# Mutating a minibinder against a right-handed beta helix protein

Our target is a right-handed beta helix domain-containing protein from Pseudonocardiaceae.

Target sequence: MAQHFKDLTAVTIEDIVIDTAGDGLVLENCRDVTIARVTINTCDGDGIRLIGCTGVTIVDCAVYGYDTGSVADGTFRYRTPWPQGGIKVLASSDVTVSAVVLEHCQGLVLDTVDDVRVRGLSMTDICGVPLTLRGKGRRLDLAEIDVCNVMSGPRAVQPDRVPAERPDQCGQCGNDDQEGDRVRQCA

Starting binder: MSKIEQKESVAESVISIDLDKETKEELKKLIRKAVKEDAKEYKTFSFSSILKIAIKIVQPFLKLEE

Predicted starting complex, target first:
């Protein structure tokens, strides 16, 4: 169920699960909004899209590029070939993205933004480029962003395989990322 | 493909800079240079390590705009 909010001020959107084929959450011209503990499953739309917003916090959220199905004892998710989803921040300012998971979807797009802070963004099996910077961008504070695999294109349409991945990343994302754990080359 | 070439190729896969043409090319050159220097010290890489390098190059550049 897609949710499109316009002209909201001082609102909290929290503790929901959105299963949709299209966009999950779209905020247009909103101010002082908190999006917390929202899980979005979508295949053909953005997980979260901000347009012309100011003062938005996205915290403890997840976007999954999956369709849903069910088995006798519950619900399962399956991968779509090349989902559109992710998080897009357009023409917005004072945005915080914290403790967010993106899996098997598009990454984070920052287009024409000011004062954006990212902390704790975990991206797995990204169908495209994890981070896109577009337009004018100022005062970006981007840290604690981890990527476990980037899908290499529509080879995901193969019935029994996902696109090629770098070995050893998905099971232990960032195993080699800390300088103390990285193998140094001999001088 | 050499390890240096592999790391440089991964950088293009993890960050997209779609600014004006001159800024885009300057940042791409700086990122490639930083990845090449990292390859002199470390045998291994990951998408996260390469993205961190790219962010270190891009973030200060954009902070200078006010």
């Amino acid at each position: 169920m897609a949710q499109h909010f316009k002209d909201l001020t001082a609102v909290t959107i929290e503790d929901i699960v959105i299963d949709t084929a299209g966009d999950g959450l779209v905020l247009e011209n909103c101010r002082d909004v908190t999006i917390a503990r929202v899980t979005i499953n979508t295949c053909d739309g953005d997980g979260i899209r901000l347009i012309g917003c100011t003062g938005v916090t996205i915290v403890d959220c997840a976007v999954y590029g999956y369709d849903t199905g069910s088995v006798a004892d519950g619900t399962f998710r399956y991968r779509t070939p090349w989902p559109q989803g992710g998080i897009k921040v357009l023409a917005s300012s004072d945005v915080t993205v914290s403790a967010v998971v993106l899996e098997h979807c598009q990454g984070l797009v920052l287009d024409t933004v000011d004062d954006v802070r990212v902390r704790g963004l975990s991206m797995t099996d990204i169908c495209g480029v994890p981070l896109t910077l577009r337009g004018k961008g100022r005062r970006l504070d981007l840290a604690e962003i981890d990527v476990c695999n980037v899908m290499s294109g529509p080879r995901a349409v193969q019935p029994d395989r996902v696109p090629a991945e770098r070995p050893d990343q998905c099971g232990q994302c960032g195993n080699d990322d800390q300088e103390g754990d990285r193998v140094r080359q001999c001088a | 493909m050499s390890k240096i070439e592999q790391k440089e190729s991964v950088a293009e896969s993890v960050i997209s800079i779609d600014l004006d043409k001159e800024t885009k090319e300057e940042l791409k050159k700086l990122i490639r240079k930083a990845v090449k220097e990292d390859a002199k010290e470390y045998k291994t890489f990951s998408f996260s390590s390469i993205l961190k390098i790219a962010i270190k190059i891009v973030q200060p550049f954009l902070k200078l705009e006010e």

Every structure and binding effect here is predicted by computation, and none is measured.

## 1. S13I

We begin in the binder's first helix, where S13 grazes the target's G128, V129, P130 and V150. The isoleucine mutant scores below the baseline, our starting design. It has no reliable placement on the target, perhaps because a bulky, branched side chain is too much for this spot.

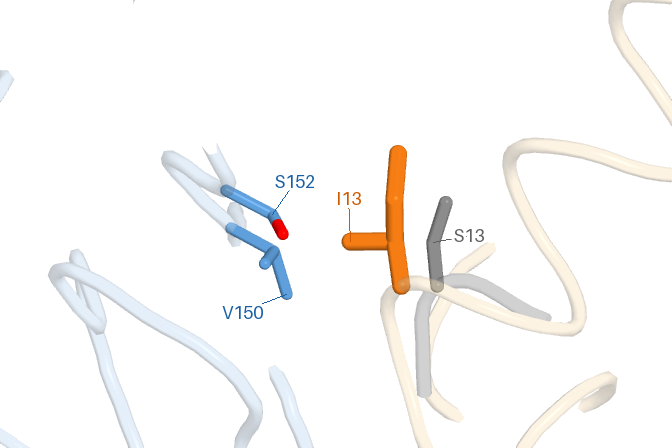
S13I near target V150 and S152, with the old side chain gray, the new one orange and target residues blue. In every panel, a dashed line is a polar contact in that particular model; some don't hold up in repeat predictions, and the text doesn't count them.

## 2. S13A+F47Q

Now S13 becomes alanine, while F47, which rests against target V147, N149, V150 and Q169 from helix 3, becomes glutamine. The pair is superior by the score and becomes the baseline.

A13 keeps serine's light contacts, and in a shifted pose Q47 hydrogen-bonds to the backbone of target N149 and V150. An amide can satisfy loop backbone groups as a phenyl ring cannot, which may help, though we cannot separate the two mutations.

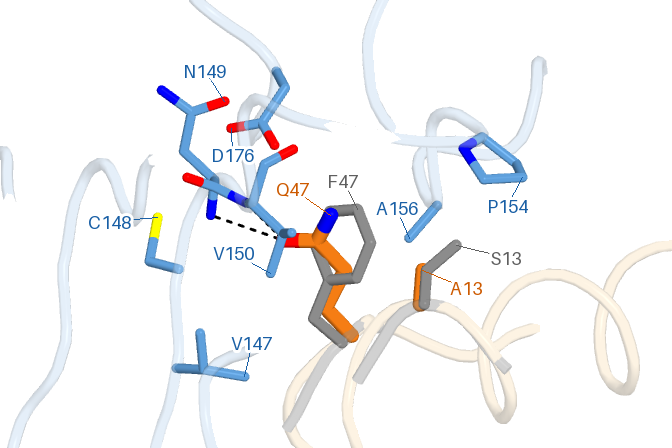
S13A+F47Q with target V147, N149 and V150.

## 3. Q59Y

Further along helix 3, Q59 lies against target D141 and L142 and hydrogen-bonds to the L142 backbone. With tyrosine here, the design scores far below the baseline. No convincing complex emerges; the rigid ring probably cannot reproduce glutamine's fit against the strand.

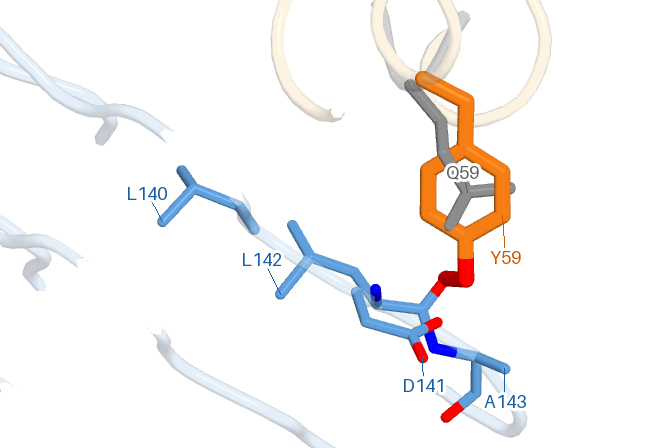
Q59Y beside target L140, D141 and L142.

## 4. D18A

In the binder's strand, D18 makes backbone hydrogen bonds with target L133 and G135 and leans on R134. Alanine proves far inferior by the score, and the binder's position becomes uncertain. Alanine has the same backbone groups, so the likely loss is a side chain long enough to lie along R134.

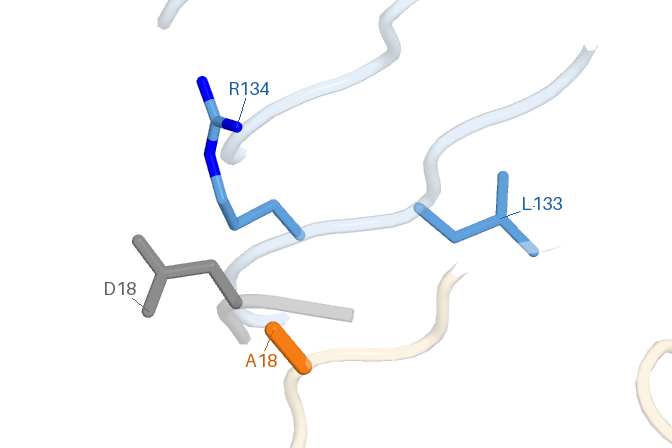
D18A next to target L133 and R134.

## 5. L19I+D20S

In the following loop, L19 contacts target L133 and R134, and D20 brushes G135. This mutant scores below the baseline. The pose moves, with I19 keeping both partners and S20 holding none. Either isoleucine's different branching or the loss of aspartate could be responsible.

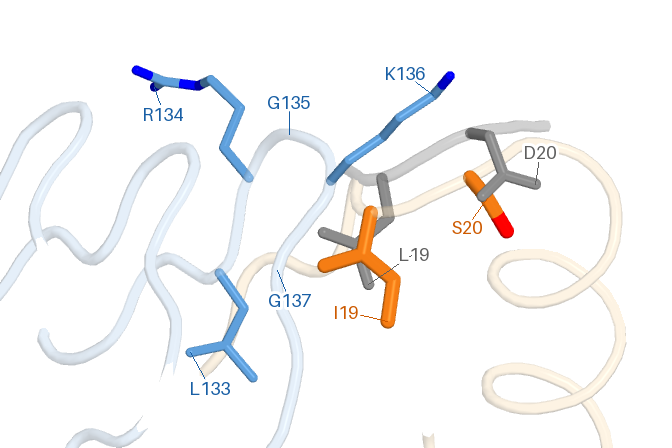
L19I+D20S near target L133, R134 and G135.

## 6. S9Y+D38A

S9, in helix 1, just reaches target P154, while D38, in helix 2, has no stable partner in the baseline. By the score, the double mutant is inferior. Neither new residue engages the target. As the pose shifts, binder L19 loses L133 and R134, which may outweigh a new backbone hydrogen bond between binder L62 and target L140.

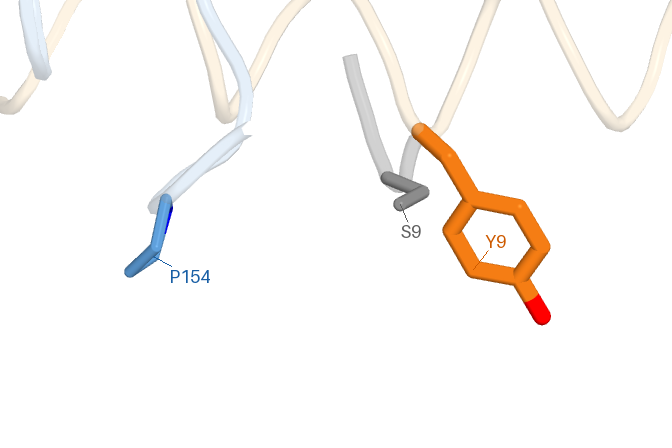
S9Y near target P154.

## 7. S49N+L51V

Both positions are in helix 3: S49 makes no lasting contact, and L51 nestles against target L131 and V147. The result falls far below the baseline in score, with no dependable pose. Valine may be too short to reach that hydrophobic patch, although S49N could also contribute.

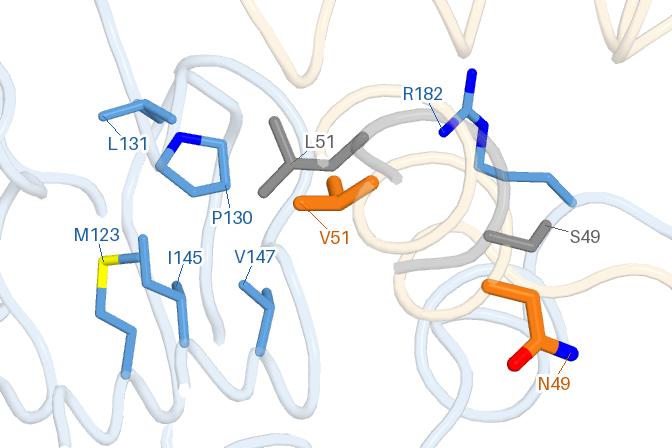
S49N+L51V with target L131, I145 and V147.

## 8. V10M

Back in helix 1, V10 lightly touches target R155. Methionine scores below valine. The longer side chain finds no stable partner, and the pose shifts, again pairing the backbones of binder L62 and target L140. These contacts offer no clear explanation.

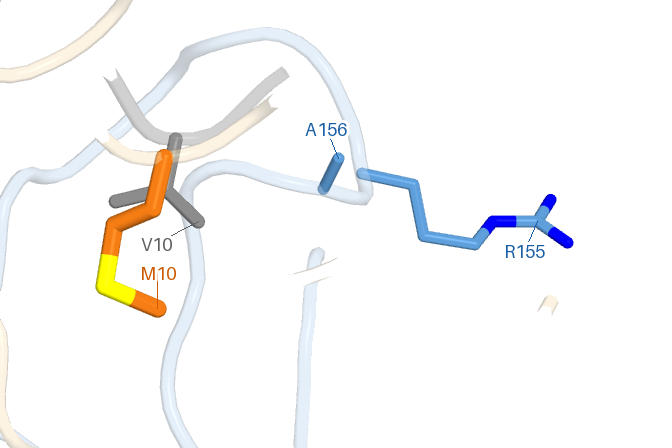
V10M near target R155 and A156.

## 9. D38N+E41L

Here we remove two negative charges from helix 2, where neither residue consistently contacts the target in the baseline. The mutant is inferior by the score. The replacements make no lasting contact either, and the pose moves. In the starting design, D38 and E41 formed salt bridges with target R182 and R184, so a looser electrostatic attraction might have been lost.

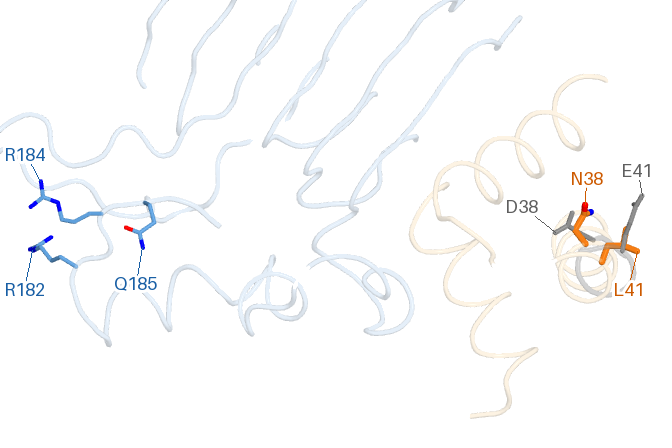
D38N+E41L with target R182, R184 and Q185.

## 10. L51Q

This time L51, the partner of target L131 and V147, changes alone. Glutamine scores far below leucine, and the prediction cannot place the binder with confidence. Burying a polar amide against these hydrocarbon side chains is probably costly, and here no second mutation shares the responsibility.

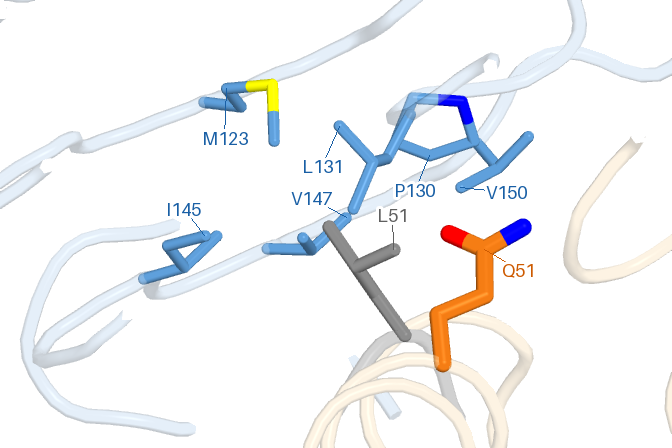
L51Q among target L131, I145 and V147.

## 11. L19Y+L62A

L19 sits against target L133 and R134. L62, in helix 3, touches target L140 and makes a backbone hydrogen bond with R139. Together the mutations score above the baseline, so we keep both.

Y19 retains leucine's partners and extends to target G135 and K136, while A62 preserves both of its interactions. Binder S16 also regains a contact with target V129. The ring's broader coverage of the loop is a plausible reason, but neither mutation is tested alone.

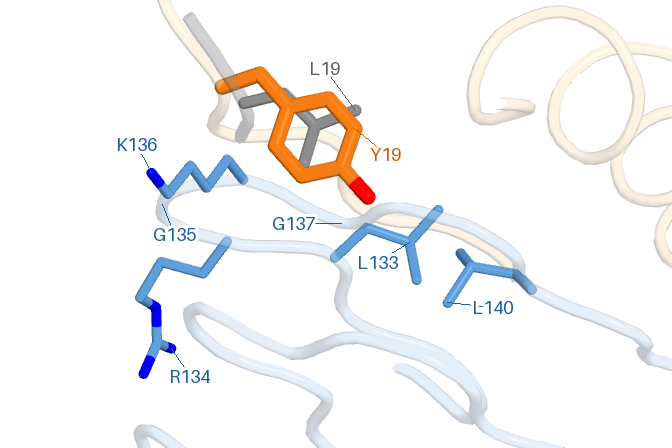
L19Y along target L133, R134, G135 and K136.

## 12. D20N+L51F

D20 skims target G135, and L51 still meets L131 and V147. This combination is far inferior by the score and yields no trustworthy pose. Phenylalanine is hydrophobic but may be too large. Taken with valine and glutamine, it suggests a site suited to leucine's size and character, though D20N clouds the comparison.

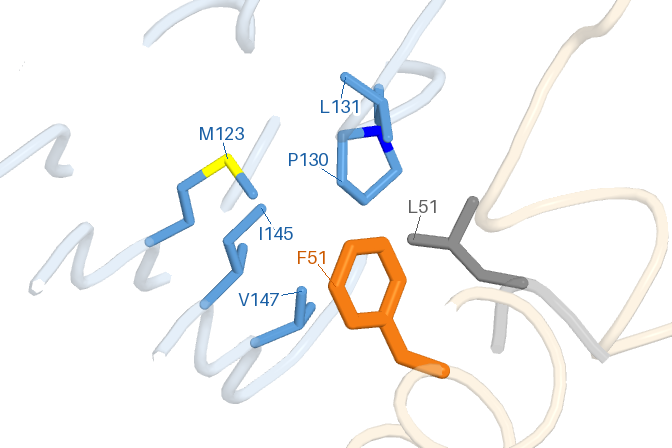
L51F among target L131, I145 and V147.

## 13. K52R+Q59K

On helix 3, K52 forms a salt bridge with target D146, while Q59 touches D141 and hydrogen-bonds to the L142 backbone. The mutant scores below the baseline.

In the shifted pose, R52 keeps the bridge and adds a hydrogen bond to the target's I145 backbone, and binder D20 gains a bridge to target K136. K59, however, only skims the strand. Its lost hydrogen bond may outweigh those gains, consistent with the Q59Y result.

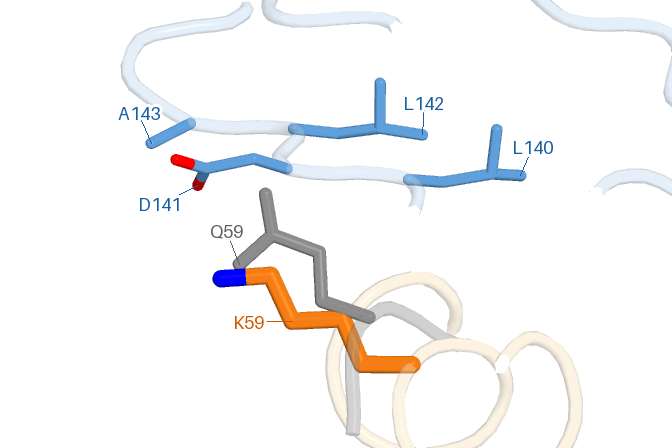
Q59K beside target L140, D141 and L142.

## 14. D18Q

We return to D18, with its backbone bonds to target L133 and G135 and its contact with R134. Glutamine is superior by the score and joins the baseline.

Q18 keeps the same interactions, while the pose adjusts and binder Q47 settles against target N149. Since alanine fares badly here, we can infer that a side chain able to lie along R134 matters more than a negative charge.

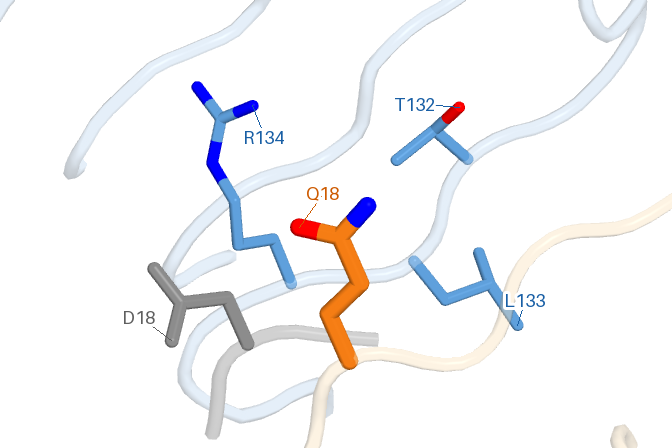
D18Q next to target T132, L133 and R134.

## 15. A39Y

A39, in helix 2, has no persistent target contact in the baseline. The tyrosine mutant scores below it. Y39 finds no partner either, and binder Q59 trades contact with target L140 for L142. That small exchange does not readily explain the drop.

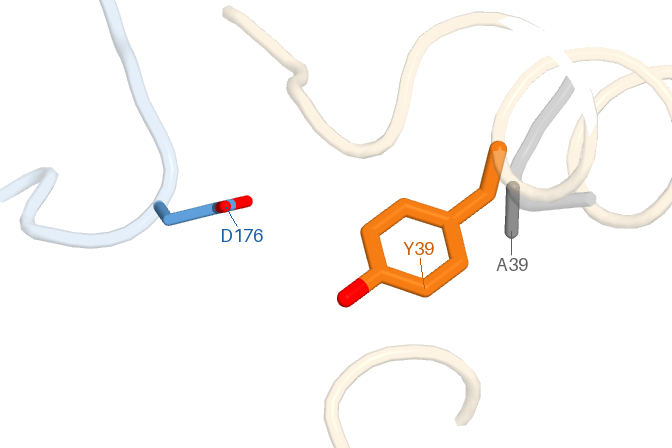
A39Y with target D176, the old binder overlaid on the new pose.

## 16. K3L

K3, near the start of helix 1, likewise has no regular partner on the target. Leucine scores above lysine, and we keep it. L3 makes no lasting contact, so the interface does not account for the gain; an effect on the binder's own helix is one possibility.

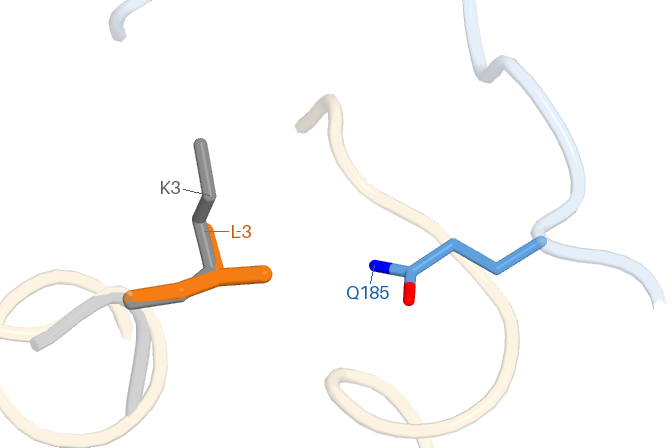
K3L with target Q185, the old binder overlaid on the new pose.

## What this target wants

The best design carries K3L, S13A, D18Q, L19Y, F47Q and L62A. It scores far above the starting binder, and its interface is predicted with confidence.

Final binder: MSLIEQKESVAEAVISIQYDKETKEELKKLIRKAVKEDAKEYKTFSQSSILKIAIKIVQPFAKLEE

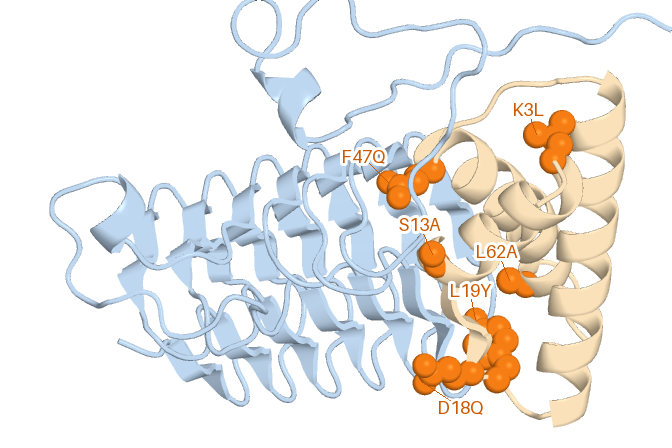
The whole final complex, with the target pale blue, the binder pale orange and side chains that differ from the start as orange spheres.

The predictions favor a binder that grips in two ways. First, binder V14, S16 and Q18 pair their backbone with target L131, L133 and G135. Around this strand, the preferred side chains are a small one at 13, glutamine at 18 to lie along target R134, and, on evidence from a paired mutation, tyrosine at 19 to cover the adjoining loop.

Second, helix 3 supplies a hydrophobic face, with binder L51, I55 and V58 covering target L131, L133, L142, I145 and V147. Polar residues flank it: binder Q47 and Q59 hydrogen-bond to target backbone, while S48 and K52 engage target D146. Alanine suffices at 62.

The predictions argue against branched bulk at 13, trimming 18 to alanine, and replacing L51 or Q59. Larger side chains at 9, 10 and 39 find no partners and bring no predicted benefit.